The target was a bacterial protein, the cytotoxic translational repressor of a toxin-antitoxin stability system.

Target sequence: MASFQIIFTPASSAEITQLPTPLQVEVLREFDVLTSDFLEKHPDRFGIVRRPDRTLYRYRAGEYRIYFEKTSPGLVIHRVLHKNSLKDFAFRSQLPLSEDEVLAENPKFWELINSSDSKKR

Starting nanobody, numbered sequentially along its chain: QVQLQESGGGLEQPGGSLRLSCATSGVDFGRSMIGWYRQAPGKQRELVATFFFSGIKIYADFVEGRFTISRDNAKNTVYLQMNGLRPEDTAVYYCHAKTFSSSGDSAYDYWGQGTQVTVSS

Structure prediction before any mutation:
Amino acid sequence: MASFQIIFTPASSAEITQLPTPLQVEVLREFDVLTSDFLEKHPDRFGIVRRPDRTLYRYRAGEYRIYFEKTSPGLVIHRVLHKNSLKDFAFRSQLPLSEDEVLAENPKFWELINSSDSKKR
Amino acid sequence: QVQLQESGGGLEQPGGSLRLSCATSGVDFGRSMIGWYRQAPGKQRELVATFFFSGIKIYADFVEGRFTISRDNAKNTVYLQMNGLRPEDTAVYYCHAKTFSSSGDSAYDYWGQGTQVTVSS
Repeated sequence: MASFQIIFTPASSAEITQLPTPLQVEVLREFDVLTSDFLEKHPDRFGIVRRPDRTLYRYRAGEYRIYFEKTSPGLVIHRVLHKNSLKDFAFRSQLPLSEDEVLAENPKFWELINSSDSKKR
Repeated sequence: QVQLQESGGGLEQPGGSLRLSCATSGVDFGRSMIGWYRQAPGKQRELVATFFFSGIKIYADFVEGRFTISRDNAKNTVYLQMNGLRPEDTAVYYCHAKTFSSSGDSAYDYWGQGTQVTVSS
């Protein structure tokens, strides 16, 4: 069985270095000790952005959002984005939807996530 | 004084293997991420693989399981085993250490001189 590992895309590796140092340490330490029940343990910091064929998880670090996927043998960190970068995708609807729910239905948000892959740069 | 010295680069054929070594001195492994970046001509330096403080391995997505980072703490040496080499892996490979201050407020980057890896097309 392969040991747990964290995969960064070209986008997320560049983006994490732009975080203030205390947040970089926070994010890396959080993912270092992540357990499968993270949604139950920390519902205020973790969320789900889901479409029928894909589940994306979100971690909140201050004003930043870290979007990641589970893989064997670990996690892929797709993007590390400031909340202001998300405003155009999460334009408020007439319904009371959460940020994660609004993003899940926006095709442009998924294009942003998919563009993190080294194969598409 | 932190010192990082790479070795093990060279010329290989596609599908071949190389093992890079980084001899370190002065690195506080308890507060340092240490690993490998690369830079191809005309491209920006990019993450290949690094260790987080706890010893969790972090990889770039393009590695796709072909490279394995390891370390020998007794020898103060970090390794990159590179298998399944492709022409796009051609680059200068740099040993890198990022050391965080005890407070977590500051980080310091240290770079080796680099070792050339060339994979013939």

Every structure and every effect on binding described here was predicted by computation, not measured.

In the first round, the nanobody's isoleucines 56 and 58 both became tyrosine. Predicted affinity fell sharply. These CDR2 residues had rested against the target, Ile56 on Phe4 and Asp32, and Ile58 on Phe8. The variant could not be docked with confidence, perhaps because there was too little room for two aromatic rings. The starting design remained the template.

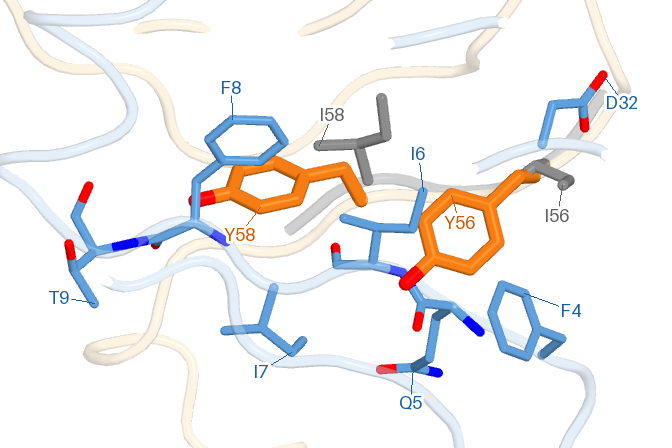
Tyrosines 56 and 58 on the earlier pose near target Phe4, Phe8 and Asp32, with old side chains gray, new ones orange and target residues blue. Dashes in these pictures mark polar contacts in a single prediction; the text goes by what most predictions agree on, which may be fewer bonds.

Round two changed isoleucine 58 to proline and phenylalanine 100 to glutamine. By the model, this variant was far less likely to bind, and its position was uncertain. Proline might have distorted the CDR2 strand beside target Phe8, while glutamine replaced a CDR3 ring that had covered target Thr21 and Val25 with a polar group.

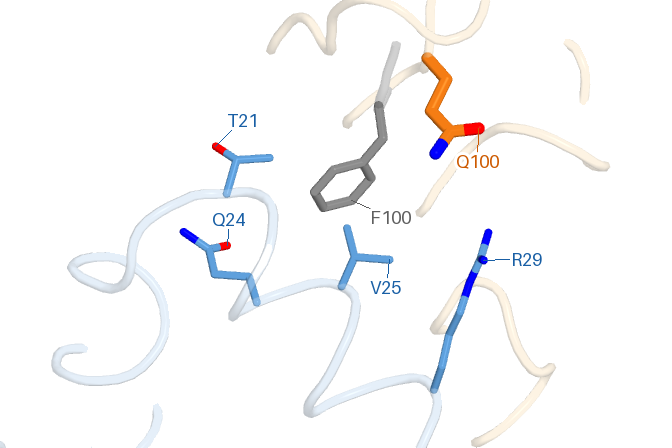
Phenylalanine 100 to glutamine on the earlier pose, near target Thr21, Gln24 and Val25.

Next came phenylalanine 52 to tryptophan, with aspartate 105 to proline. The pair was expected to reduce affinity greatly. Phe52 had lain against target Leu28 and Asp32, whereas Asp105 only grazed Thr21 and Pro22. No reliable complex emerged, so crowding by tryptophan and stiffening of CDR3 by proline both remained possible causes.

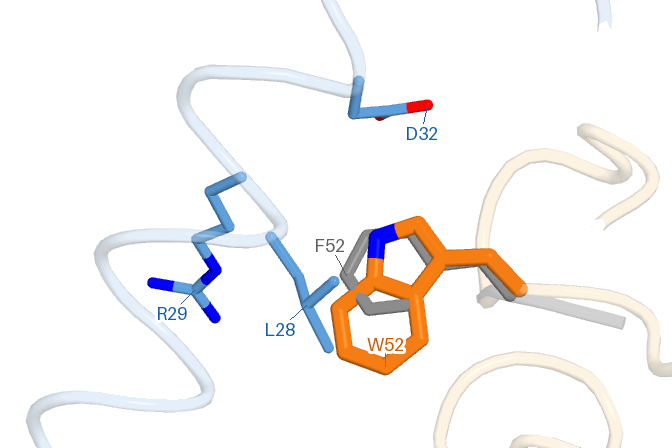
Phenylalanine 52 to tryptophan, beside target Leu28, Arg29 and Asp32.

Round four took methionine 33 to valine and phenylalanine 53 to tryptophan. Binding was predicted to be much weaker, with no dependable pose. The shorter valine may have fallen short of target Leu28, which Met33 had reached from CDR1. Phe53 had only brushed target Arg29, leaving tryptophan's effect unclear.

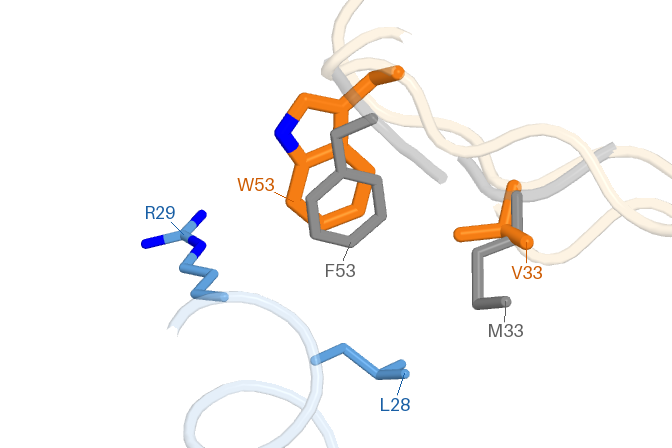
Valine 33 and tryptophan 53 on the earlier pose, near target Leu28 and Arg29.

With phenylalanine 53 to leucine and serine 106 to aspartate, predicted affinity dropped steeply. The model could not place this variant reliably. The original residues had made only glancing contact, with target Arg29 and Thr21 respectively, which did little to explain the loss.

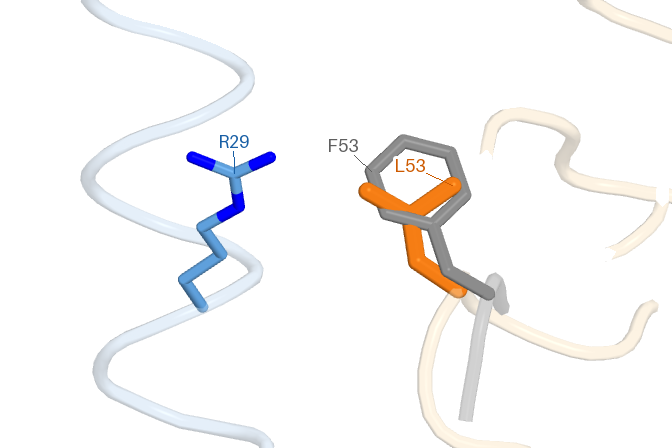
Phenylalanine 53 to leucine, beside target Arg29.

Round six combined tyrosine 59 to histidine with alanine 107 to isoleucine. The model made binding far less likely and offered no convincing arrangement. Tyr59 had leaned on target Gln5 and Ile7 while its backbone hydrogen-bonded to Ile6 and Phe8. A smaller ring may have supported that strand pairing less well, although the bulk added at 107, near target Thr21, could also have mattered.

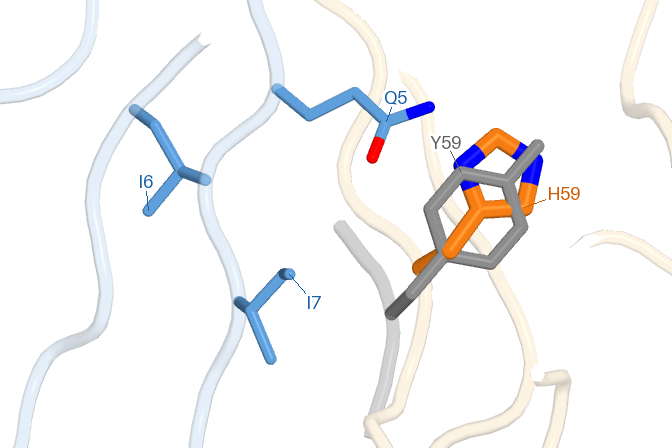
Tyrosine 59 to histidine, alongside target Gln5, Ile6 and Ile7.

Then serine 54 went to proline and isoleucine 56 to tyrosine. A large fall in predicted affinity followed, without a trustworthy pose. Ser54 had hydrogen-bonded to target Asp32, and proline has neither a hydroxyl nor a backbone NH to donate. Tyrosine again put a ring where Ile56 had fitted against target Phe4 and Asp32.

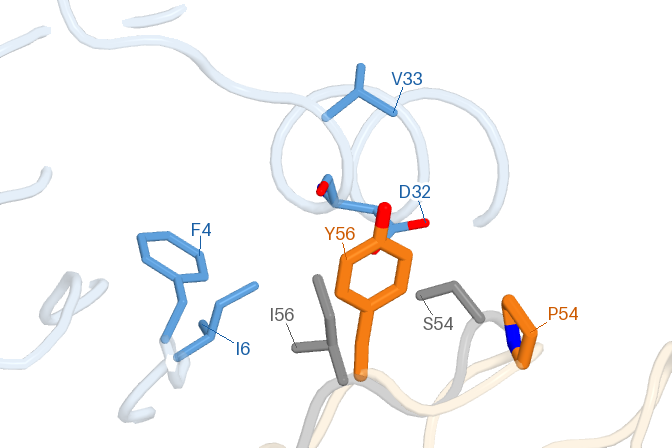
Proline 54 and tyrosine 56 on the earlier pose, near target Phe4, Ile6 and Asp32.

Round eight changed phenylalanine 52 to isoleucine and phenylalanine 53 to leucine. This design was predicted to bind far more weakly, and its docking was unresolved. Two neighboring rings facing the target's Leu28, Arg29 and Asp32 had gone at once, possibly leaving that helix poorly covered.

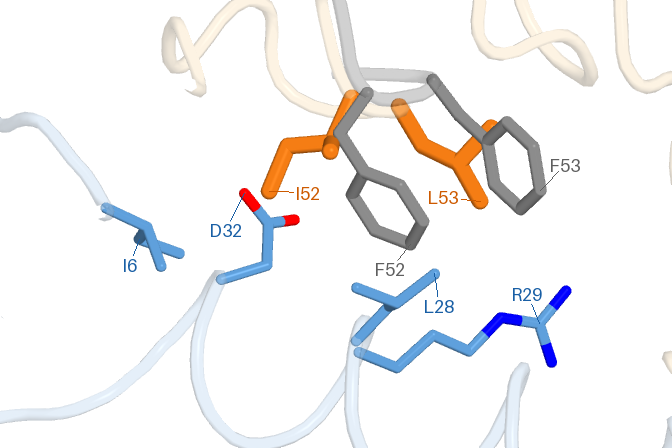
Isoleucine 52 and leucine 53, near target Leu28, Arg29 and Asp32.

In round nine, phenylalanine 52 became leucine and isoleucine 56 became phenylalanine. Predicted affinity fell a long way, and no pose was credible. Both original residues had touched target Asp32, with Phe52 also on Leu28 and Ile56 on Phe4. This was the third large loss involving a ring at 56, suggesting limited space there.

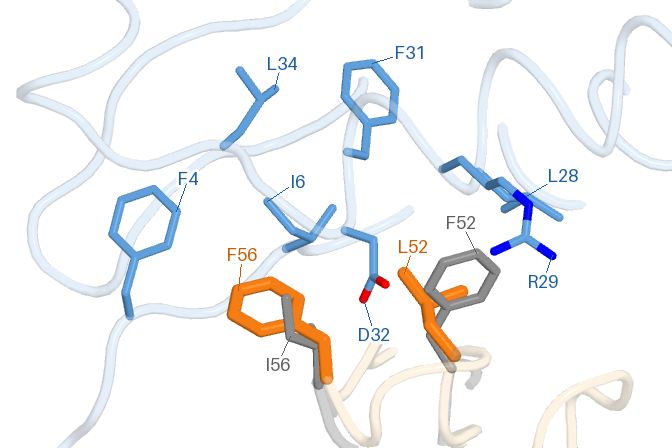
Leucine 52 and phenylalanine 56, near target Phe4, Leu28 and Asp32.

Round ten paired isoleucine 58 to phenylalanine with aspartate 105 to asparagine. These substitutions were expected to cut affinity severely, and the complex was again uncertain. Since Asp105 had hardly met the target, the likelier cause was a ring at 58 crowding target Phe8. The starting design was still the template.

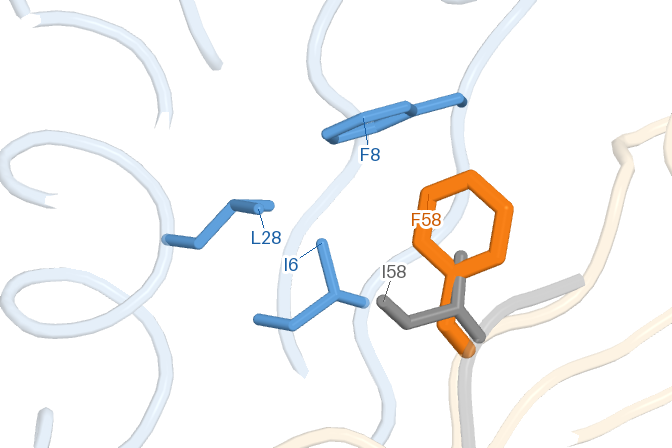
Isoleucine 58 to phenylalanine, near target Ile6, Phe8 and Leu28.

Round eleven changed phenylalanine 52 to leucine and serine 106 to glutamate. Predicted affinity rose, and this became the template. Leu52 kept the contacts with target Leu28 and Asp32, while Glu106, like serine, only skimmed Thr21. The nanobody's Phe53 now settled onto target Leu28, and Ser54 gained a hydrogen bond to the backbone of Asp32. The smaller leucine may have let CDR2 sit closer, though its contribution was not isolated. Its presence here also pointed to Phe56 as the trouble in round nine.

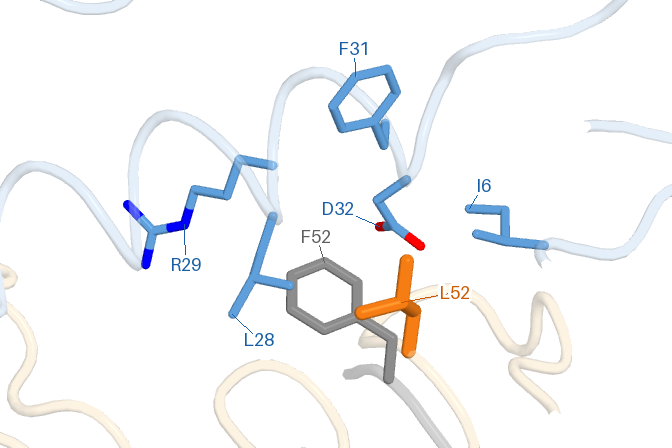
Phenylalanine 52 to leucine, near target Leu28, Phe31 and Asp32.

On that template, lysine 98 went to histidine and alanine 107 to lysine. The variant was far less likely to bind, by the model. His98 touched target Val25 instead of making lysine's hydrogen bond to Gln24. Lys107 put a positive charge near target Arg29, probably repelling it, where alanine had just brushed Thr21. The nanobody shifted, gaining contacts that included Met33 with target Arg29 and Leu52 with Phe31. However, Phe53 left target Leu28, and both Ile56 and Ser54 lost contacts with Asp32.

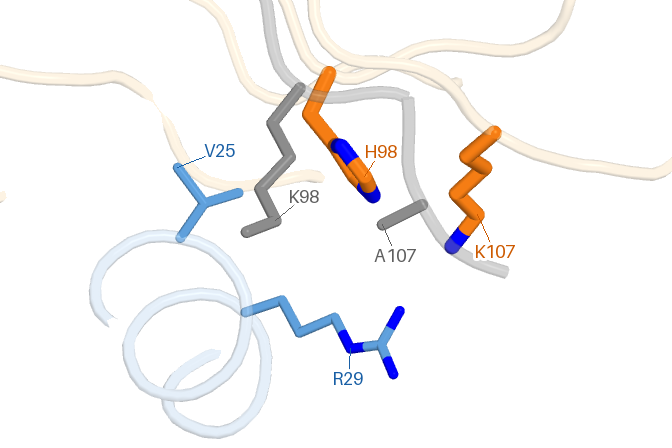
Histidine 98 and lysine 107 near target Val25 and Arg29, with the old binder laid onto the new pose.

Round thirteen took isoleucine 56 to asparagine and lysine 57 to serine. Much weaker binding was predicted, with no secure placement. Ile56 had nestled against target Phe4, Ile6 and Asp32, a largely hydrophobic spot that probably suited asparagine poorly. Lys57 had bonded to target Ile6 through its backbone, which serine could in principle also do.

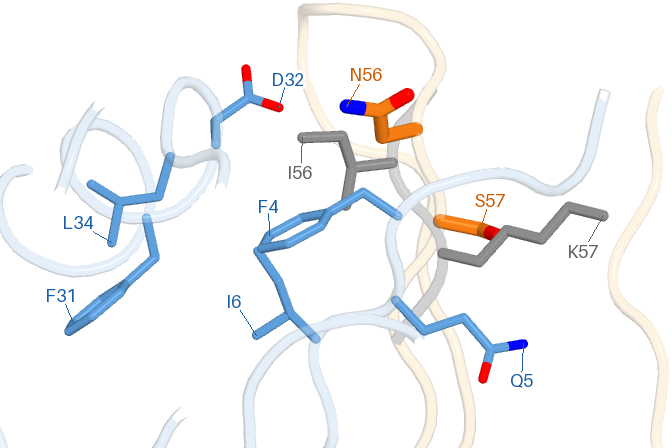
Asparagine 56 and serine 57, near target Phe4, Ile6 and Asp32.

Next, lysine 57 became glutamine and tyrosine 59 became arginine. Predicted affinity plunged, and the model found no reliable fit. Both positions had paired backbone to backbone with the target strand at Ile6 and Phe8. The new residues could still form such bonds, so the loss may have reflected side chains, such as the missing ring against target Gln5.

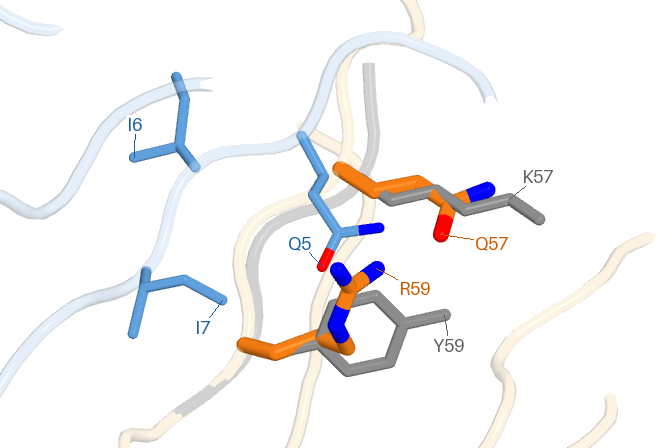
Glutamine 57 and arginine 59 on the earlier pose, alongside target Gln5, Ile6 and Ile7.

Round fifteen changed glycine 55 to serine and glutamate 106 back to serine. The design was predicted to bind more tightly and became the template. Gly55 had grazed target Asp32, but Ser55 made no lasting contact, and position 106 still only skimmed Thr21. The nanobody's Asp61 gained contact with target Asp117, while Ser54 lost its bond to the Asp32 backbone and Glu64 lost a salt bridge to target Lys119. These contacts did not explain the gain.

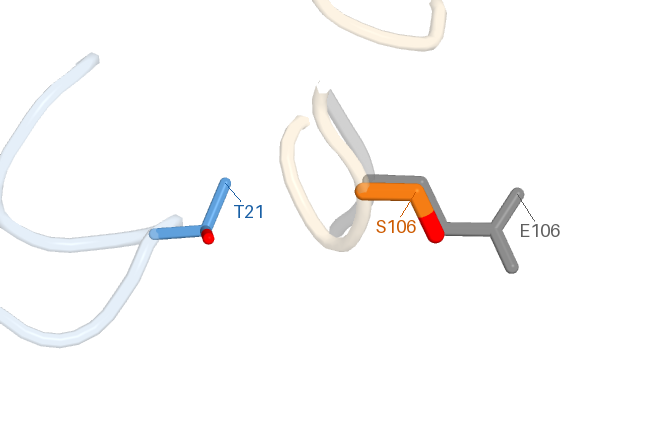
Glutamate 106 to serine, near target Thr21.

Round sixteen combined glycine 30 to serine with serine 54 to glycine. It was expected to reduce affinity drastically, and gave no confident structure. Gly30 had scarcely reached target Arg29, but Ser54 had hydrogen-bonded to Asp32 through both backbone and side chain. Losing that hydroxyl was a plausible cause, as in round seven.

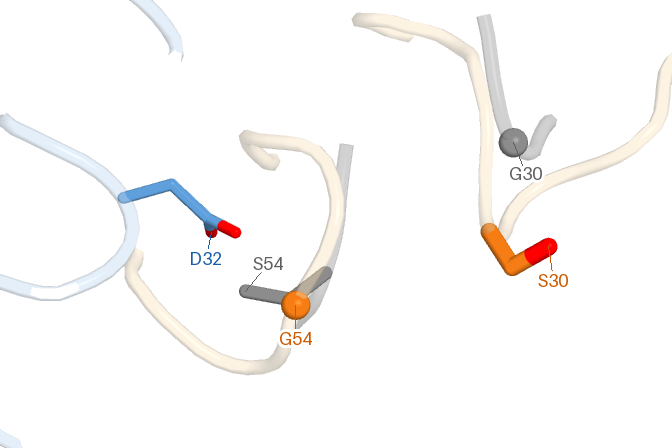
Serine 54 to glycine and glycine 30 to serine, with target Asp32.

The best design was therefore the template from round fifteen, carrying phenylalanine 52 to leucine and glycine 55 to serine. It was predicted to bind far more tightly than the start, with moderate confidence in its interface.

Its sequence: QVQLQESGGGLEQPGGSLRLSCATSGVDFGRSMIGWYRQAPGKQRELVATFLFSSIKIYADFVEGRFTISRDNAKNTVYLQMNGLRPEDTAVYYCHAKTFSSSGDSAYDYWGQGTQVTVSS

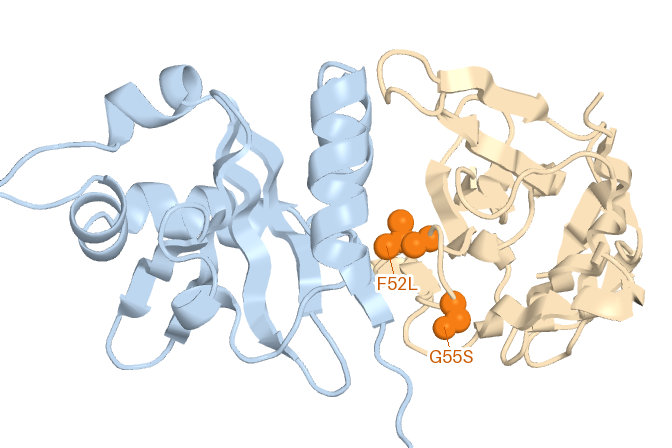
The final complex, with the target pale blue, the nanobody pale orange and side chains differing from the start as orange spheres.

Because substitutions always came in pairs, the preferences at single positions remained inferences. Along the target's strand, the predictions favored backbone pairing from nanobody residues 57 and 59, with tyrosine at 59 and compact, hydrophobic isoleucines at 56 and 58 against target Phe4, Ile6 and Phe8. The nanobody's Asp61, never varied, extended that pairing and reached target Ser118.

On the target's helix, they favored hydrophobic cover for Leu28 from Met33, Leu52, Phe53 and Phe100, with hydrogen bonds from Ser54 to target Asp32 and Lys98 to target Gln24. They weighed against rings at 56 or 58, polar replacements at 56 or 100, proline in CDR2, loss of the hydroxyl at 54, and positive charge beside target Arg29.